Q: How does a nanobody grip a largely helical surface where greasy side chains lie beside acidic ones?

The target is a CheC domain protein from Leptospiraceae: MKAEYVNPFLQAASLVFNQLLQVDLIRGKTVVKNSLAPGQEIAIYIDVTGPVNGRVIYSMTSDGARKIFEKLGGTPESFDQEYRDVLGEIANMITGNALNIFLSRNEFLDVSVPVVVDTRTTPFPAKNDTTLGLNMYSPLGMIDINISLREAA

The starting nanobody is: QVQLVESGGGLVQAGGSLRLSCAASGRTFSYFSMGWFRQAPGKEREFVAAIRGRDGETYYADSVKGRFTISRDNAKNTVYLQMNSLKPEDTAVYYCAAVLGERPIRSVDDAFYWGQGTQVTVSS

A: We can compare each variant with the parent, the best design so far. All structures and binding outcomes here come from computation, not measurement. Numbering is sequential along each chain, and residues are the nanobody's unless marked as the target's.

Q: Which binds more tightly, R54N/F112W or the parent?

A: The parent, by prediction. In CDR3, F112 lies against target N92 and M93, while tryptophan leaves N92 and spreads toward target L15, V16, Q19, L20 and N97. In CDR2, asparagine loses R54's hydrogen bond to the target's G73 backbone. Either substitution could be responsible, and neither is kept.

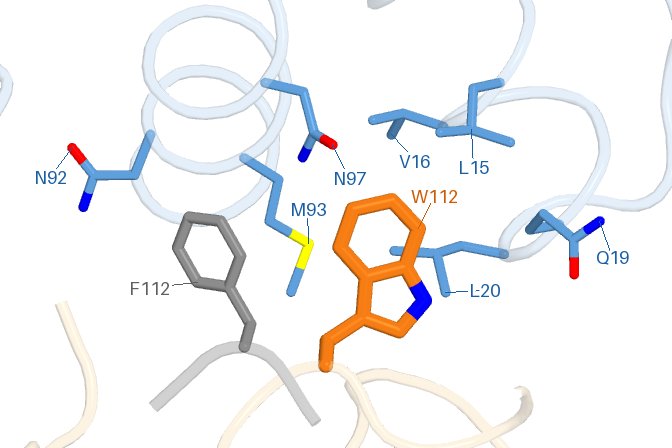
F112W near target V16, L20 and M93, with the old side chain gray, the new one orange and target residues blue. Throughout, dashed lines are the polar contacts of just the one model drawn; the description keeps to bonds found in a majority of the models.

Q: Give me a call on Y31S: keep, cut, or indifferent?

A: Cut; predicted binding worsens sharply. Y31 in CDR1 nestles against target F69, L72, G74 and V86 and hydrogen-bonds to target E82. With serine, no reliable pose emerges. It retains a hydroxyl, but probably lacks the bulk and reach to serve this patch.

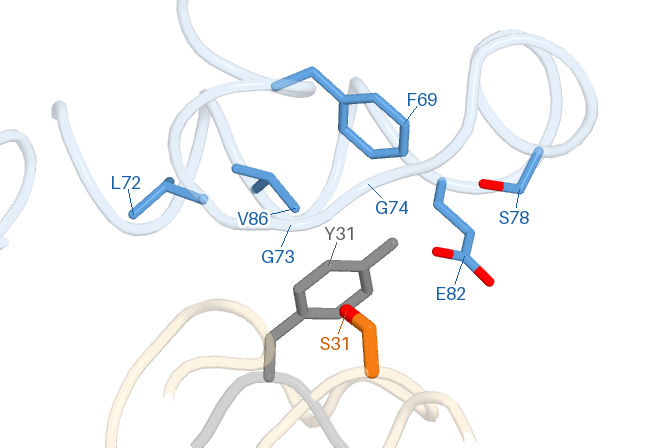
Y31S beside target F69, L72, E82 and V86.

Q: Should T28N/R103Y go into affinity maturation?

A: No; it is predicted to undermine binding badly. T28 in CDR1 rests on target D85 and V86, while R103 in CDR3 only grazes target Q19. The variant cannot be placed with confidence, so contacts don't reveal which substitution hurts.

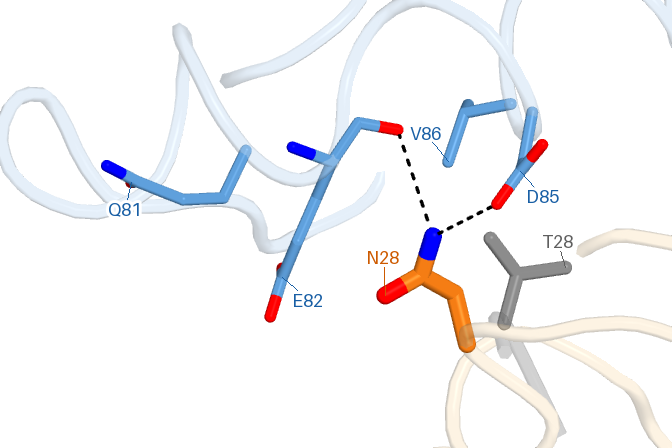
T28N beside target D85 and V86.

Q: Between G101P/F112R and the parent, which holds the target better?

A: The parent, by a wide predicted margin. G101 in CDR3 skims target L20 and L72, and F112 covers target M93. The variant's placement is uncertain. Proline may restrict the loop, and arginine would bring a charge to a greasy surface, but their effects can't be separated.

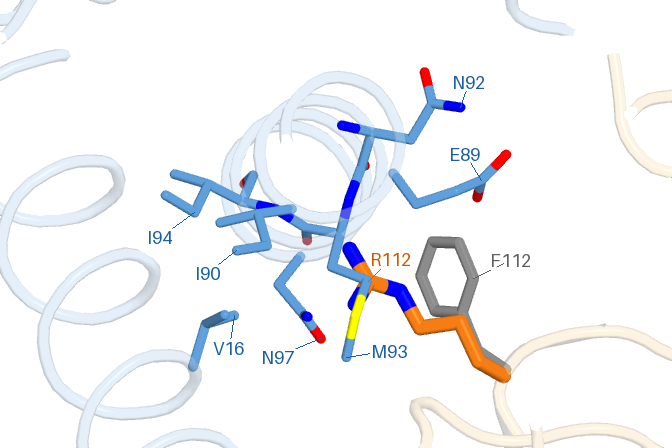
F112R laid onto the parent's pose, near target E89, N92 and M93.

Q: What is the call on V99I/R103K?

A: Keep; predicted binding improves, and this becomes the parent. V99 in CDR3 hardly reaches target M93, whereas isoleucine, one carbon larger, settles against target Q19 and L20. Lysine exchanges arginine's faint touch on target Q19 for packing against target Q22. Either may improve the fit, though neighbouring contacts also rearrange.

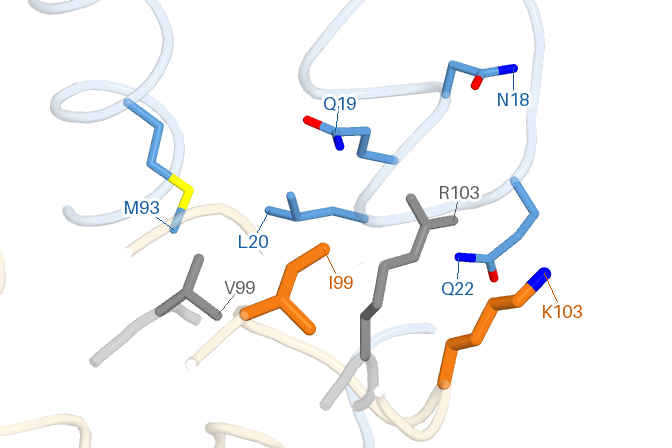
V99I/R103K near target Q19, L20, Q22 and M93.

Q: Does F112L belong in the maturation round?

A: No; modelled binding falls steeply. In this parent, the F112 ring spans target V16, Q19, L20 and M93. Leucine only brushes target Q19 and L20, and the hydrogen bond from D109's backbone to target Q19 disappears too. Being hydrophobic seems insufficient here without the ring's breadth.

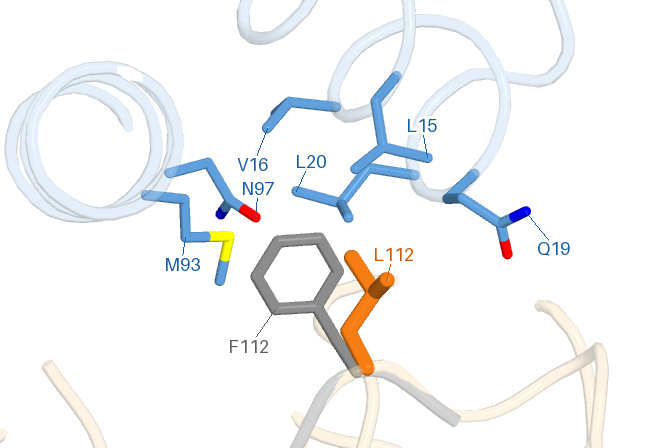
F112L beside target V16, Q19, L20 and M93.

Q: Compare R54G with the parent: which is tighter?

A: The parent is predicted to be much tighter. R54 leans on G73 in a target loop, and the glycine variant has no dependable pose. Losing the side chain would remove that contact and may also loosen CDR2.

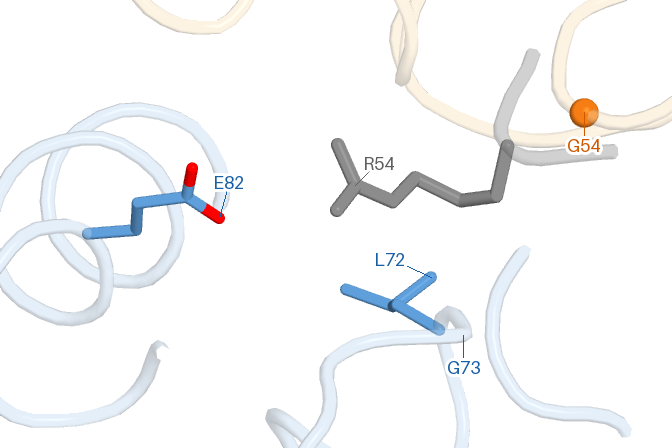
R54G near target L72, G73 and E82.

Q: Keep, cut, or indifferent on G53A/D109E?

A: Keep; computed binding improves, so both substitutions pass into the parent. The contacts don't explain why. Position 53 in CDR2 makes no lasting contact either way, and position 109 in CDR3 retains its backbone hydrogen bond to target Q19. Alanine might steady its loop, but that is conjecture.

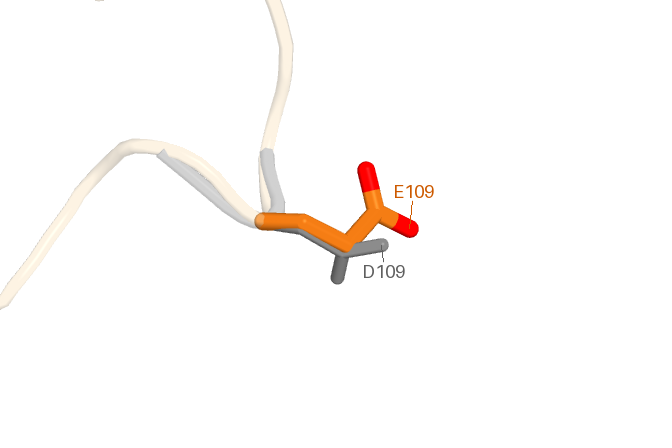
D109E, with no target residue close enough to be drawn.

Q: Should E102Y/A111S go forward?

A: No; it is expected to weaken binding. E102 in CDR3 sits against target G73, while tyrosine gives that up for a glancing contact with target K71. Position 111 remains on the fringe of target Q19. The lost packing is a plausible cause, although serine could contribute.

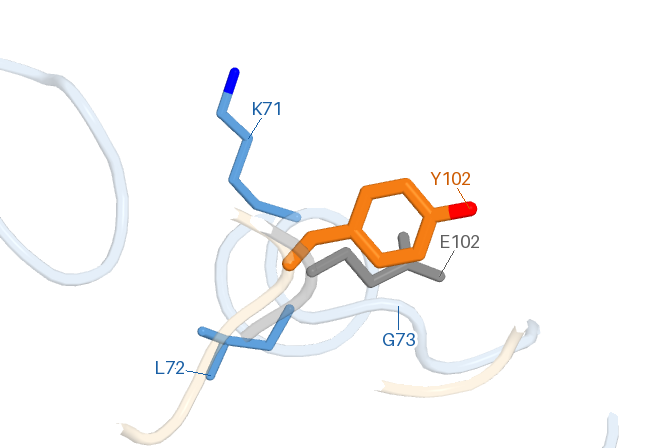
E102Y beside target K71, L72 and G73.

Q: Which binds better, E102L or the parent?

A: E102L, by prediction, and it takes over as parent. Leucine keeps the contact with target G73 and adds target L72, while F32 in CDR1 regains a contact with target M93. An aliphatic side chain probably suits the target's leucine better than a carboxylate does. Shape may matter too, since tyrosine made no such contact.

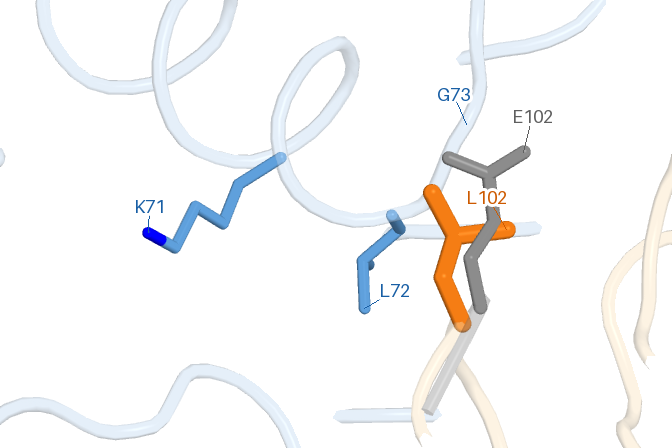
E102L beside target K71, L72 and G73.

Q: Your call on A111G/Y113P?

A: Cut; predicted binding is far poorer. A111 scarcely meets target Q19, but Y113 in CDR3 hydrogen-bonds to target E89 and lies against target M93. No trustworthy pose emerges for the variant. Proline lacks both the aromatic ring and the hydroxyl, and either substitution could disturb the backbone.

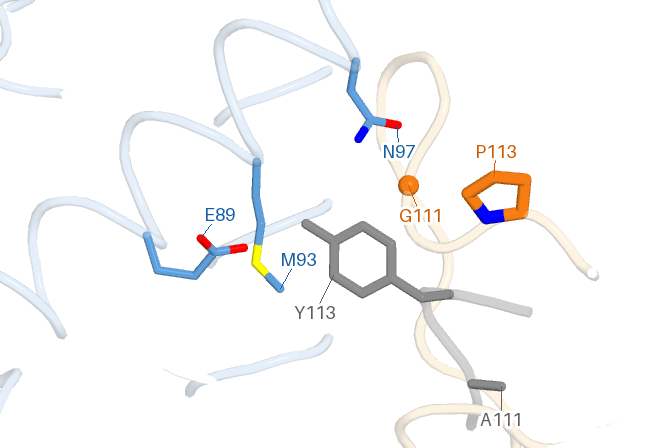
A111G/Y113P laid onto the parent's pose, near target E89, M93 and N97.

Q: Is Y31Q/F32A one for affinity maturation?

A: No; the predicted loss of binding is large. Y31 engages target F69, G74, E82 and V86, and F32 rests on target E89 and M93. Removing two adjacent rings probably strips much of CDR1's packing surface, but the variant's pose is too uncertain to show it.

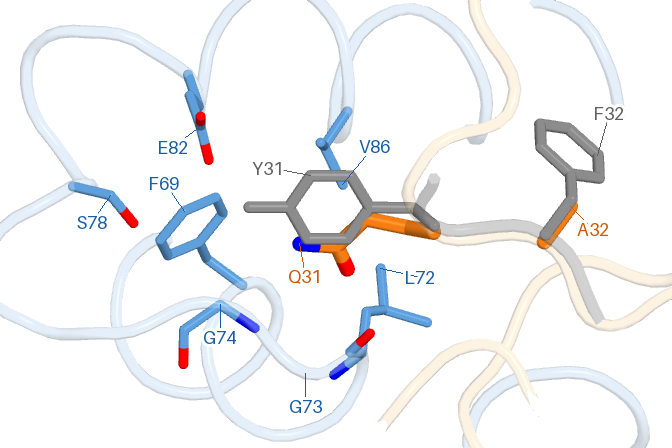
Y31Q/F32A laid onto the parent's pose, near target F69, E82 and V86.

Q: Set F112K/Y113S against the parent: which grips harder?

A: The parent, by far, in the predictions. F112 now covers target V16, L20, M93 and N97, beside Y113's bond to target E89. The variant cannot be reliably positioned. Lysine would put a charge on a mostly nonpolar patch, and serine is probably too short to stand in for tyrosine.

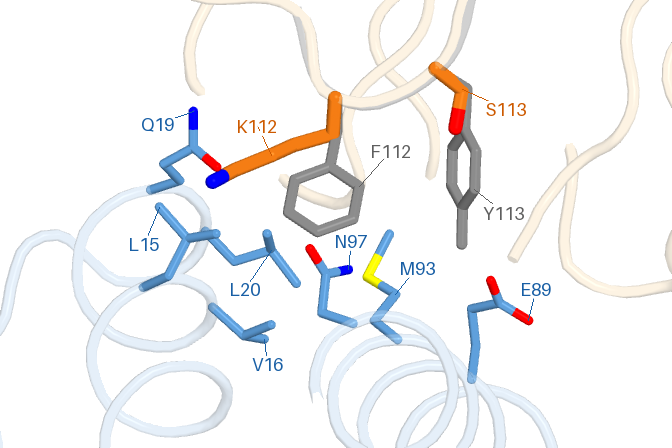
F112K/Y113S laid onto the parent's pose, near target V16, L20, E89 and M93.

Q: And Y113E alone: keep, cut, or indifferent?

A: Cut; computed binding drops heavily, leaving no convincing pose. This time the effect belongs to position 113. Tyrosine can donate a hydrogen bond to target E89, whereas glutamate would likely repel it and offer less surface to target M93.

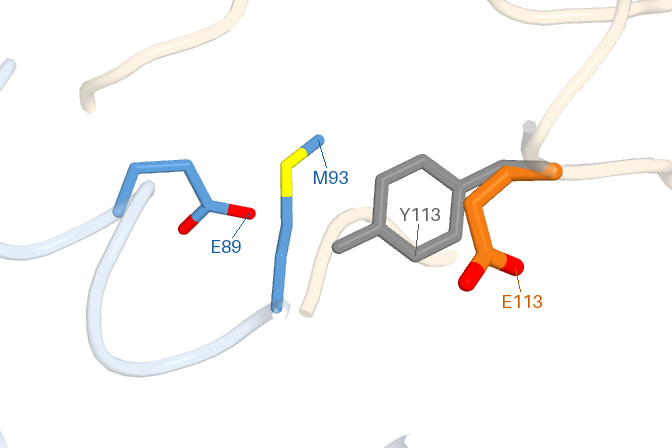
Y113E laid onto the parent's pose, beside target E89 and M93.

Q: Should G101I be carried into maturation?

A: No; it is predicted to damage binding severely. G101 makes only a marginal contact with target L72, and the variant's placement is unresolved. Glycine may allow a turn or a close approach that larger residues cannot, which would also fit the earlier proline variant.

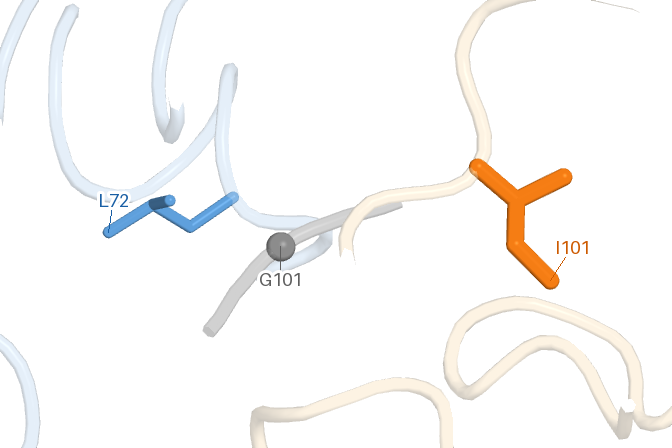
G101I laid onto the parent's pose, beside target L72.

Q: Which is the tighter binder, I99P/L100F or the parent?

A: The parent, with a large predicted lead. Proline loses I99's hold on target Q19 and L20. Phenylalanine keeps L100's contacts with target L20, L72, E89 and M93 and adds target I90, but the nanobody shifts. R54 gains a salt bridge to target E82 and L102 a backbone hydrogen bond to target L72, while Y31 leaves target F69 and G74 and T28 leaves target V86. The new contacts apparently don't repay the lost ones.

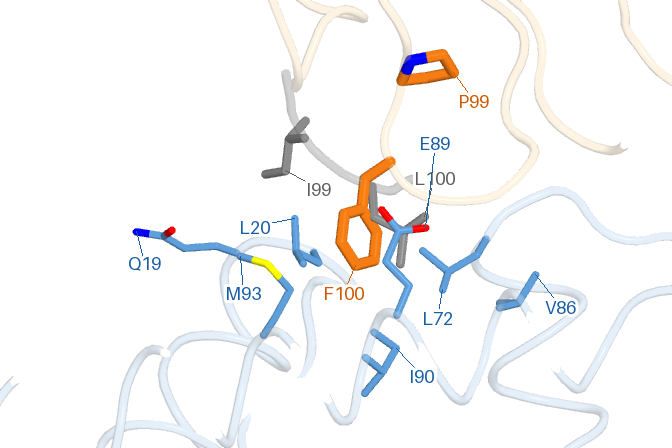
I99P/L100F among target Q19, L20, L72, I90 and M93.

Q: What is your verdict on R27A/Y31L?

A: Cut; modelled binding is much weaker. Alanine removes the salt bridge from R27 in CDR1 to target D85. Leucine lies on target D85 and V86, without Y31's packing on target F69 and G74 or its bond to target E82. T28 and F32 lose contacts too. R54 and L102 gain the same bonds as in the previous variant, seemingly too little to offset the disruption of CDR1.

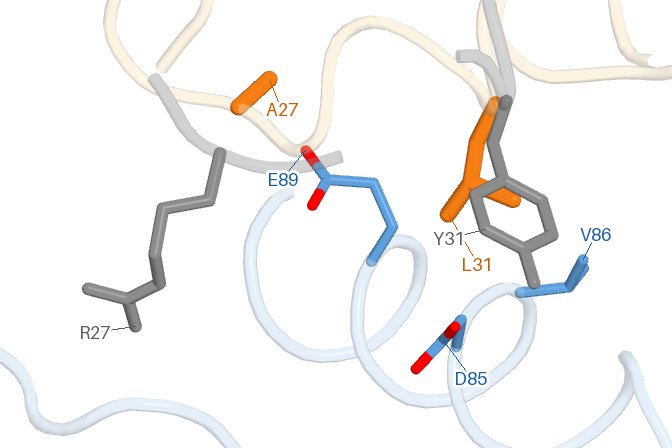
R27A/Y31L near target D85, V86 and E89, with the parent laid onto the variant's pose.

Q: Should R27D/L100F enter the maturation round?

A: No; binding is expected to suffer greatly, and no pose is credible. Aspartate would face target D85 with a like charge, and phenylalanine may crowd the space that L100 fills. Both variants containing L100F fare badly, but neither isolates it.

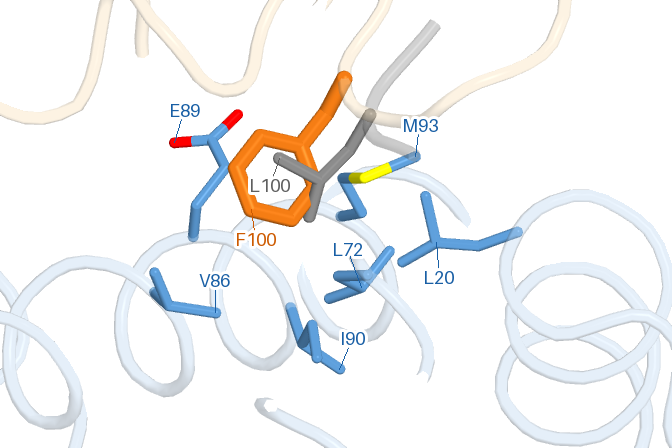
L100F among target L20, L72, E89 and M93.

Q: Which design comes out best overall?

A: The one carrying G53A/V99I/E102L/R103K/D109E. It is predicted to bind far better than the starting nanobody, with a confidently modelled interface.

Its sequence is: QVQLVESGGGLVQAGGSLRLSCAASGRTFSYFSMGWFRQAPGKEREFVAAIRARDGETYYADSVKGRFTISRDNAKNTVYLQMNSLKPEDTAVYYCAAILGLKPIRSVEDAFYWGQGTQVTVSS

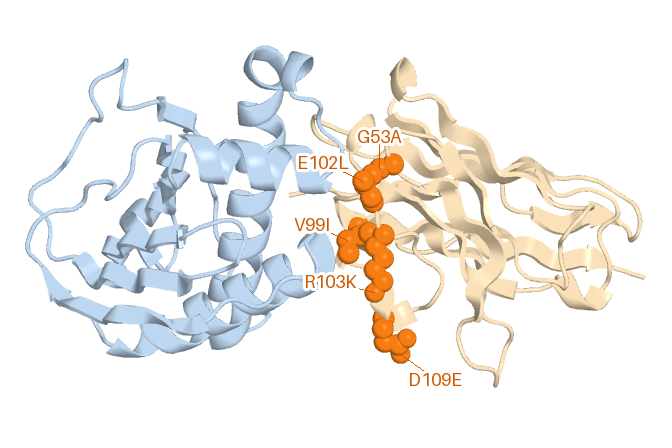
The final complex, with the target pale blue, the nanobody pale orange and side chains that differ from the start as orange spheres.

Q: So what does this target want from a binder?

A: The predictions favor hydrophobic CDR3 side chains of the right shape over target V16, L20, L72 and M93: isoleucine at 99, leucine at 100 and 102, and phenylalanine at 112, with F32 assisting from CDR1. They also favor partners for the target's acids: Y31 for target E82, R27 for target D85 and Y113 for target E89. The two tyrosines supply packing and a hydrogen bond at once. Around these, T28 rests on target D85 and V86, R54 reaches the target's G73 backbone, and K103 lies against target Q22.

They disfavor shrinking the aromatic residues, replacing G101 or removing R54's side chain. Acidic residues facing target D85 or E89 and positive charges at 112 also look unfavorable, though much of that evidence comes from paired substitutions.